Side-chain choices in a minibinder for a Photobacterium antirestriction protein

The site on this antirestriction protein from Photobacterium posed a problem of mixed chemistry. Proline, phenylalanine and isoleucine side chains lay among arginine, histidine and glutamate, so a binder had to cover a greasy patch while leaving its polar neighbours either paired or in water. The structures and binding changes described here all came from computation, and none was measured.

The target sequence was: MITELIVPENERCTFYPSISPRFIHIEAYCYHLASKYVDGYNGGYWEFVELHKDSSSGVVGRYASLVTNGTVRLVNPMNYSDVTLSSSAAGIALFMMLYSDYANILHKSKPDECEYFSKLYFQLKDYACEHHESDKIFAFLD

The starting 64-residue minibinder was: GKEPKLFRVYKYGDHLVVIFRNDEEVKIYLKGEDKPYIVPRKEGESDDELYARLSDKVIELLNR

Predicted starting complex, target first:
């Protein structure tokens, strides 16, 4: 069973550094993806989420979700998708894209880092496959 | 105004990294150091290009 833990306010400064030494650019890239794909994005508060599994001593996934009063609309012109999701599902979709993008960028120059970001991608993919909004998540990513 | 303002605080293991910025430069403060590392912004540089350079600089500093 995978459970979500919201990172407490006093630990938020550890979220991006817990992902990678590239934490400055990763945070900025998250906002870049939101600007590109979240319809009407104008900043906002992001909740930081850790995934925990009973059979594991560590975190088995990380994503951030844009807090809204309702839903998040993701529009991807590259695959013509237009999906309306919960904040959590949108966050999972954006972070799967972020991890995939980093793996692709680092493939030639930093193959070990490429493998690492690929693992982060697949951790979220495993969770996304069981998500009740999985069809919308994968439509955005297709 | 002219002085860089607090932008981000990060904790990477035991390392506290405090970032100040304005339109002209970024200051990086590391725990236990009196002076910041100064990264001047480049003319025409996008935020993405700046943050990639900052990320590389911080990695360099953390591996000293």
């Amino acid at each position: 069973m995978i459970t979500e833990l919201i990172v407490p306010e006093n630990e938020r400064c550890t979220f991006y550094p817990s992902i990678s030494p590239r934490f400055i650019h990763i945070e900025a890239y998250c906002y870049h993806l939101a600007s590109k794909y979240v319809d009407g994005y104008n900043g906002g508060y992001w909740e930081f989420v850790e995934l925990h599994k009973d059979s594991s001593s560590g975190v088995v996934g990380r994503y951030a979700s844009l807090v809204t009063n309702g839903t998040v609309r993701l529009v991807n012109p590259m695959n013509y998708s237009d999906v309306t999701l919960s904040s959590s599902a949108a966050g999972i979709a954006l972070f799967m894209m972020l991890y995939s993008d980093y793996a692709n960028i680092l493939h030639k120059s930093k193959p070990d880092e490429c493998e690492y970001f690929s693992k982060l991608y697949f951790q979220l993919k495993d969770y996304a496959c069981e998500h009740h909004e999985s069809d919308k998540i994968f439509a955005f990513l297709d | 105004g002219k002085e860089p303002k607090l932008f981000r605080v990060y904790k990477y293991g035991d390392h506290l990294v405090v970032i100040f910025r304005n339109d002209e430069e970024v200051k990086i403060y590391l725990k236990g150091e009196d002076k910041p590392y100064i990264v001047p912004r480049k003319e025409g540089e996008s935020d993405d290009e700046l943050y990639a350079r900052l990320s590389d600089k911080v990695i360099e500093l953390l591996n000293r």

In the starting model, the binder's first strand brought Arg8, Tyr10, Lys11 and Tyr12 to the site, while its helix lay across the target's Pro21 to His25 segment. Each variant was made from, and compared with, the best design up to that point, called the parent.

The substitution p.Tyr10Ile replaced a strand tyrosine that lay against the target's Pro17, Phe23 and Ile24 and hydrogen bonded to its Glu27. The variant was expected to be a far weaker binder, and it could not be placed reliably on the target. Isoleucine kept the hydrophobic character, but probably could not stand in for a flat ring tipped with a hydroxyl.

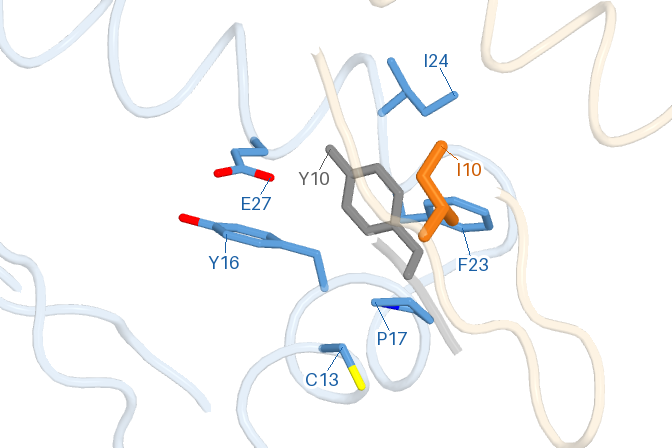
The p.Tyr10Ile variant is laid onto the parent's pose, with the old side chain gray, the new one orange and target residues, including Pro17, Phe23, Ile24 and Glu27, blue. These views use one predicted model apiece and draw its polar contacts as dashes; the text follows the consensus of the predictions, so the two can differ.

On the second strand, p.Ile19Leu altered a residue that only grazed the target's Ile24. This variant was expected to be a stronger binder and became the parent. Leu19 now packed against that isoleucine, suggesting that moving the branch one carbon outward improved the fit. Elsewhere, the binder's Ser55 gained a hydrogen bond to the backbone of target Arg22, while its Val58 lost contact with target Phe23.

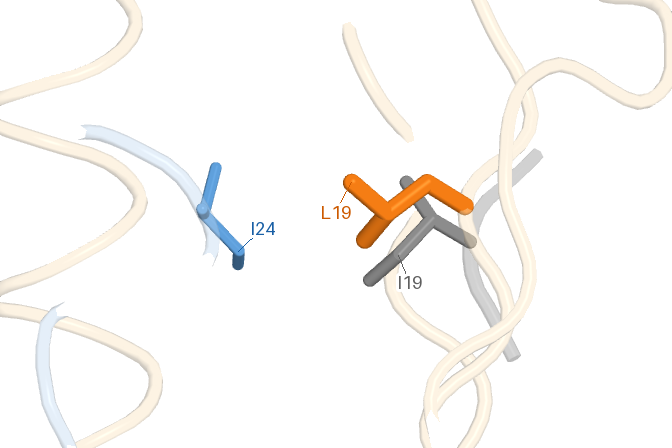
The p.Ile19Leu substitution is shown beside target Ile24.

With p.Lys11Tyr, the change fell on a residue that made a backbone-to-backbone hydrogen bond with target Cys13 and rested on target Thr14. A much weaker binder was expected, and no trustworthy bound arrangement emerged. A rigid ring may have been hard to accommodate where the two backbones came so close.

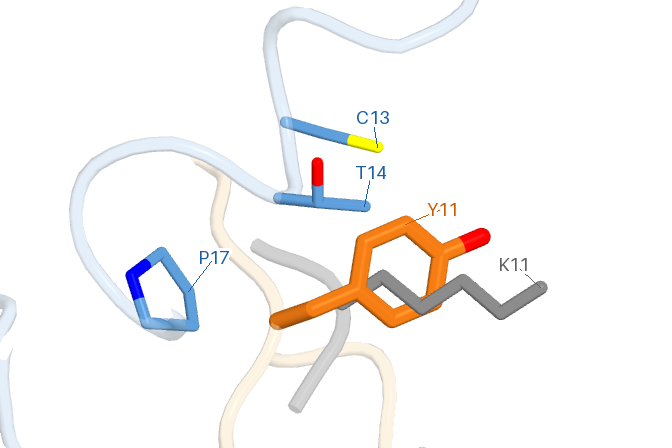
The p.Lys11Tyr variant is overlaid on the parent's pose near target Cys13, Thr14 and Pro17.

In the helix, p.Tyr51Leu removed a ring that contacted the target's Ile24, His25 and Ala28. The result was expected to be a stronger binder, so Leu51 was carried forward with Leu19. The new leucine only brushed target Ile24 and Ala28, and the binder's Asp48 and Ala52 lost their hold on target His25. However, binder Ser55 settled against target Ile24, and binder Val58 regained target Phe23. Removing the ring perhaps let the helix sit better on the hydrophobic patch.

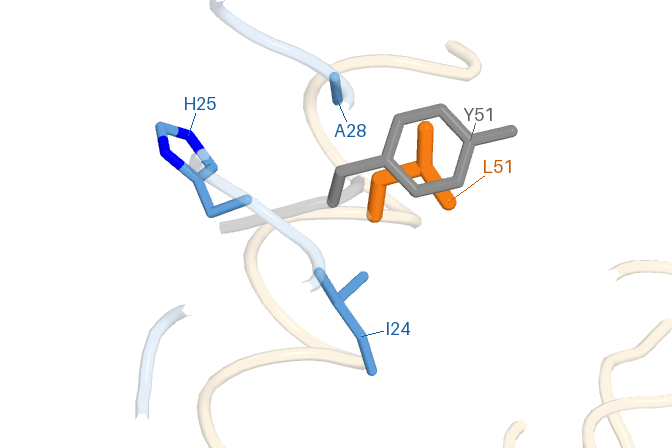
Target Ile24, His25 and Ala28 are drawn around p.Tyr51Leu.

The substitution p.Tyr10Trp enlarged the ring that covered target Pro17, Phe23 and Ile24 and bonded to target Glu27. Against the new parent, this was expected to be a far weaker binder. Tryptophan kept all those interactions, and binder Val17 gained contact with target Phe23, but the binder lost packing from Arg8 onto target Glu27 and from Leu19 and Leu54 onto target Ile24. The larger indole seemed to fit at its neighbours' expense.

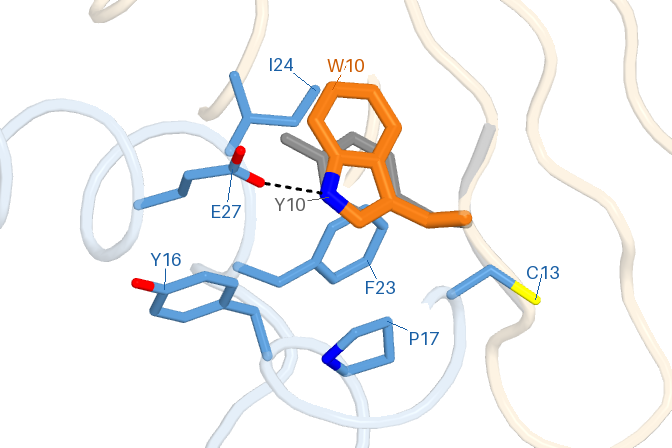
The p.Tyr10Trp substitution appears with target Pro17, Phe23, Ile24 and Glu27.

Next, p.Leu54Val shortened a helix side chain that leaned on target Ile24. Predicted binding stayed about the same, and the parent was retained. Valine still reached that isoleucine. The binder's Asp48 and Ala52 engaged target His25 and its Leu51 met target Ile24, while its Val58 left target Phe23, shifts that may have offset one another.

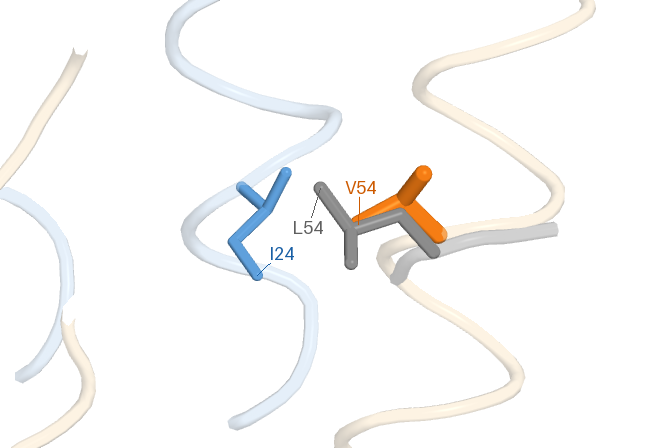
Target Ile24 is drawn next to p.Leu54Val.

In p.Tyr10Val, a small branched residue replaced the tyrosine spanning target Pro17, Phe23, Ile24 and Glu27. This variant was expected to be a much weaker binder, and its position on the target was uncertain. As with isoleucine, the likely cost was losing both the broad aromatic surface and the hydrogen bond donor.

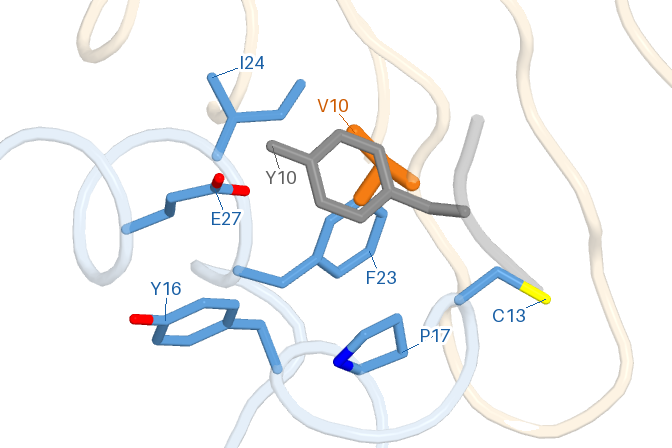
The p.Tyr10Val variant is superimposed on the parent's pose by target Pro17, Phe23, Ile24 and Glu27.

The helix substitution p.Ser55Trp exchanged a serine that sat against the target's Ile24 and His25. The expectation was a far weaker binder. Tryptophan touched the same residues, so the contacts did not explain the drop. One possibility was strain from fitting so large a group where the helix approached the target closely.

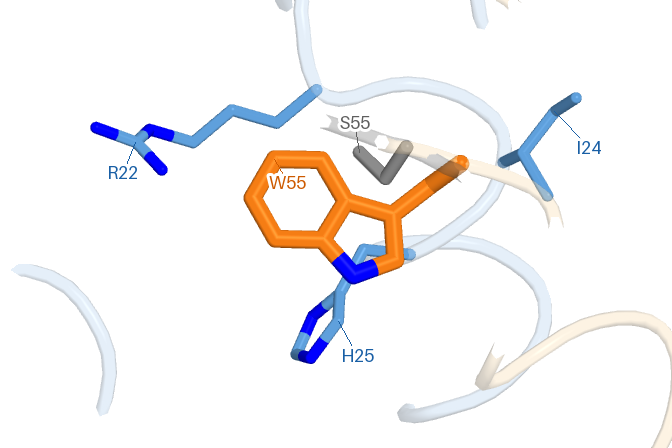
The p.Ser55Trp substitution is shown with target Arg22, Ile24 and His25.

At the same position, p.Ser55Gly removed the side chain that met target Ile24 and His25. This was expected to be a weaker binder, though the loss was smaller than with tryptophan. Glycine scarcely reached either residue. New contacts formed at the binder's Val9, Leu51 and Asp56, but its Leu19 and Leu54 came off target Ile24 and its Ile59 came off target Pro21. Glycine may have left a gap and made the helix less stable.

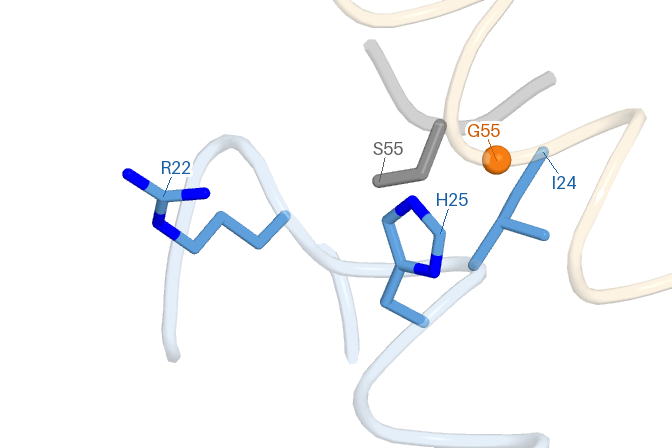
Target Arg22, Ile24 and His25 surround p.Ser55Gly.

With p.Lys11Arg, another basic residue took the place beside target Cys13 and Thr14. No appreciable change in binding was expected, and lysine stayed. Arginine preserved both the backbone hydrogen bond and the packing against the threonine, consistent with one long, flexible side chain serving as well as the other.

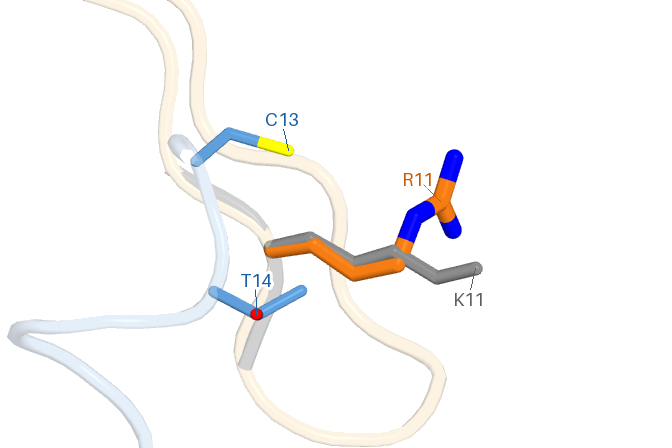
The p.Lys11Arg substitution lies beside target Cys13 and Thr14.

The substitution p.Val17Ala trimmed a second-strand residue that made only glancing contact with target Phe23. A far weaker binder was expected, and the complex could not be modelled with confidence. So slight a contact hardly accounted for that. Valine, which favors strands, may instead have supported the binder's own fold and the side chains around it.

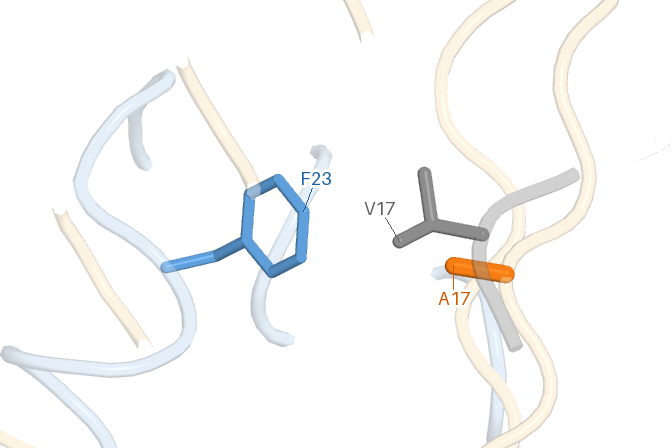
Target Phe23 is shown near p.Val17Ala.

Farther along the helix, p.Ile59Glu replaced an isoleucine that rested on target Pro21 and Arg22. The variant was expected to be a much weaker binder. Glutamate retained the proline contact but neither packed against the arginine nor formed a salt bridge with it. The position apparently needed nonpolar surface, and partly burying an unpaired carboxylate would have been costly.

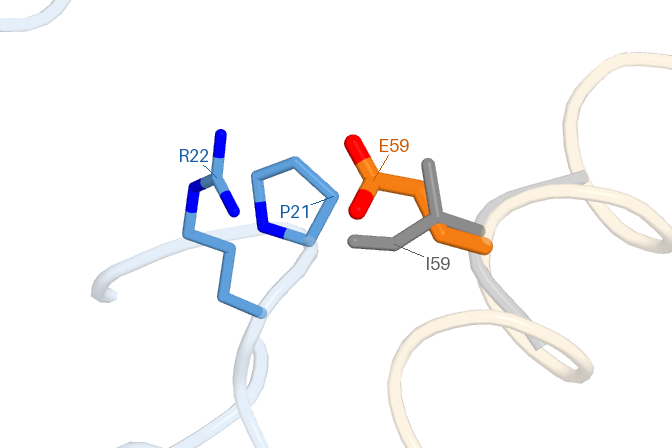
The p.Ile59Glu substitution is drawn with target Pro21 and Arg22.

Toward the other end of the helix, p.Asp48Thr changed a residue that only skimmed target His32 in this parent. The variant was expected to bind about equally well and was not adopted. Threonine made no persistent contact with the target, suggesting that this peripheral position contributed little.

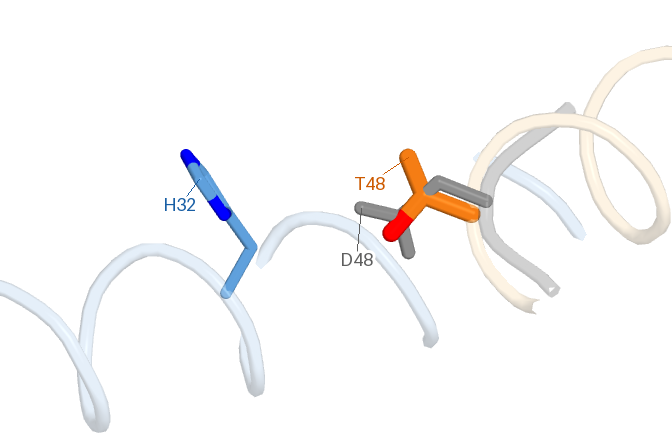
Target His32 appears alongside p.Asp48Thr.

The substitution p.Ser55Lys put a long, charged side chain where serine met target Ile24 and His25. It was expected to give a far weaker binder, and no dependable docking was found. Together with tryptophan and glycine, lysine pointed to a snug space that suited a small side chain better than a large one or none.

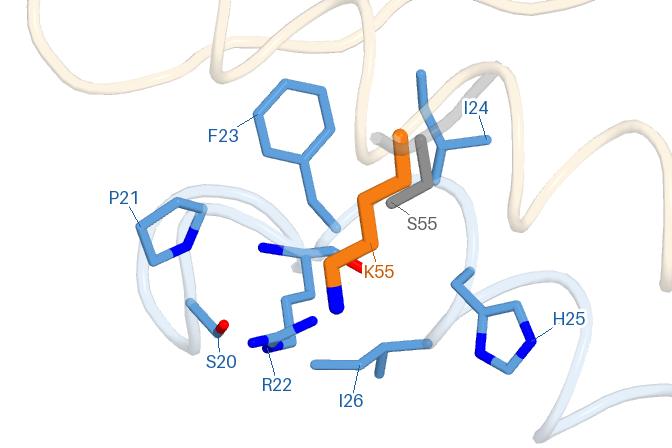
The p.Ser55Lys variant is laid onto the parent's pose along target Ser20 through Ile26.

In p.Ala52Ser, a hydroxyl was added to a helix residue in faint contact with target His25. Expected binding was essentially unchanged, so alanine remained. Serine touched the histidine just as lightly, and presumably had room there without finding a useful partner.

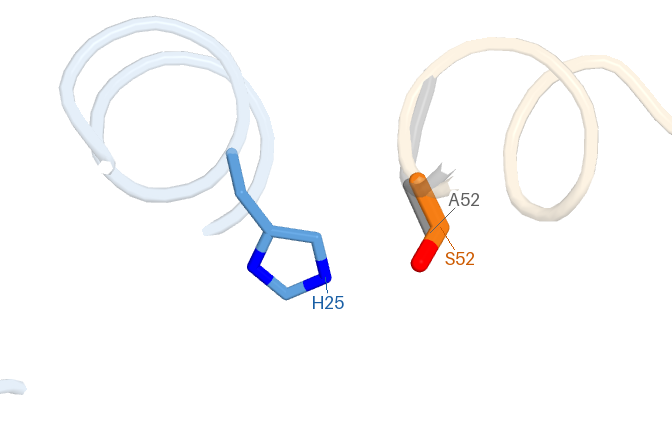
The p.Ala52Ser substitution is shown near target His25.

Back on the first strand, p.Lys11Trp replaced the lysine that paired with the backbone of target Cys13 and lay on target Thr14. This was expected to be a much weaker binder, with no convincing placement on the target. The result echoed tyrosine and strengthened the inference that bulky rings interfered with the backbone pairing.

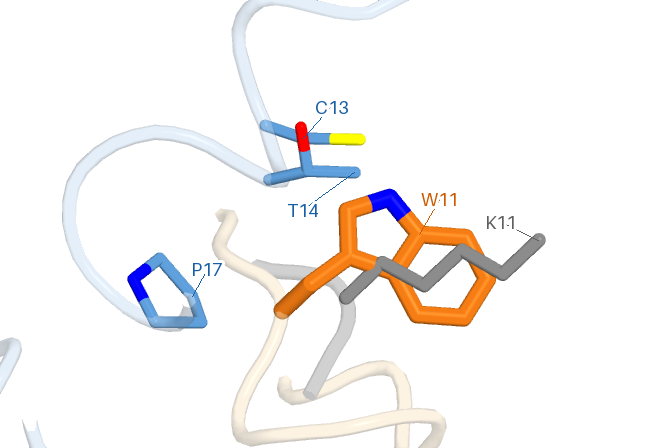
The p.Lys11Trp variant is overlaid on the parent's pose beside target Cys13, Thr14 and Pro17.

The substitution p.Leu51Met exchanged the leucine that lightly touched target Ile24 and Ala28. Neither a stronger nor a weaker binder was expected, and leucine was kept. Methionine packed against target Ala28, binder Asp48 and Ala52 returned to target His25, and binder Asp56 formed a salt bridge with target Arg22, but binder Val58 lost target Phe23. As with p.Leu54Val, gains at the polar rim may have been balanced by a loss on the hydrophobic patch.

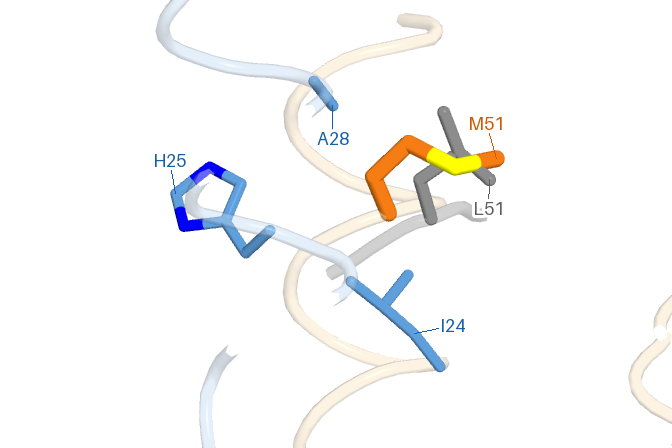
Target Ile24, His25 and Ala28 are shown with p.Leu51Met.

With p.Lys11Val, the residue adjoining target Cys13 and Thr14 became short and uncharged. The variant was expected to be a comparable binder, and the parent stood. Valine kept the backbone hydrogen bond and packed against both residues, implying that neither the charge nor the length of lysine was essential.

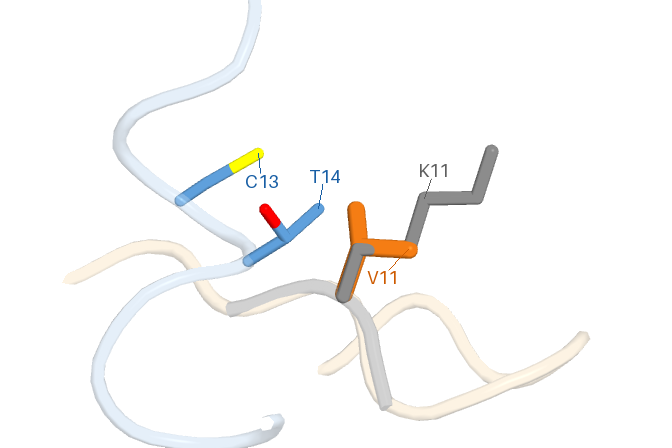
The p.Lys11Val substitution is drawn beside target Cys13 and Thr14.

The substitution p.Arg8Lys altered a strand residue that both lay against target Glu27 and formed a salt bridge with it. Binding was expected to be much the same, and arginine was retained. Lysine lost the packing but kept the salt bridge, which suggested that the packing added little.

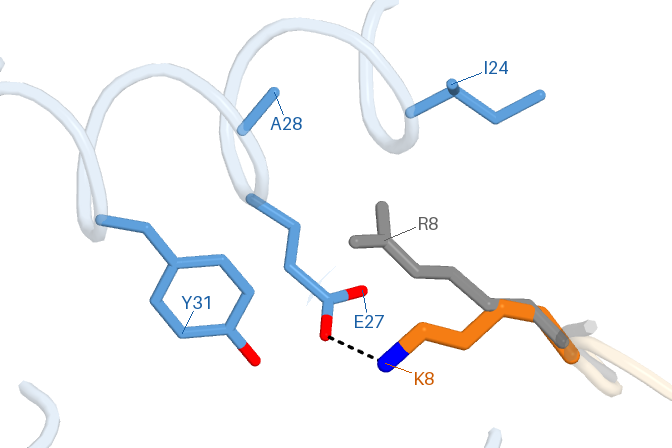
The p.Arg8Lys substitution appears with target Ile24, Glu27, Ala28 and Tyr31.

The best design overall carried p.Ile19Leu and p.Tyr51Leu. It was expected to be a far stronger binder than the starting design, and its interface was modelled with confidence.

Its sequence was: GKEPKLFRVYKYGDHLVVLFRNDEEVKIYLKGEDKPYIVPRKEGESDDELLARLSDKVIELLNR

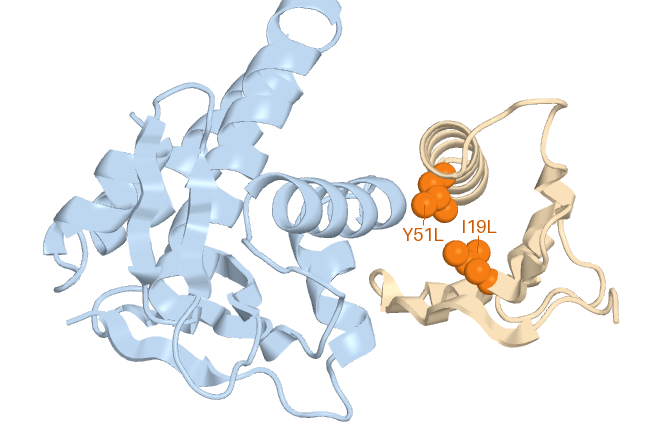
The whole final complex is shown with the target pale blue, the binder pale orange and the side chains that differ from the start as orange spheres.

Taken together, the predictions favored a binder that closely covered the target's Pro17, Pro21, Phe23 and Ile24. On the binder's first strand, they favored tyrosine at position 10, combining a ring on that patch with a hydrogen bond to target Glu27. Either arginine or lysine at binder position 8 paired with the same glutamate, and position 11 kept its backbone bond to target Cys13 with lysine, arginine or valine. On the second strand, leucine was preferred at position 19 and valine at 17.

Along the binder's helix, the predictions favored leucine or methionine over tyrosine at 51, an aliphatic residue at 54, a small serine at 55 and a nonpolar isoleucine at 59. The binder's Tyr12, Val58 and Leu62 completed the cover over target Phe23, although they were never varied, and its positions 48 and 52 tolerated the modest changes tried. The choices to avoid, by these predictions, were an aliphatic residue or a larger ring at 10, aromatic bulk at 11, alanine at 17, a large side chain or glycine at 55, and a carboxylate at 59.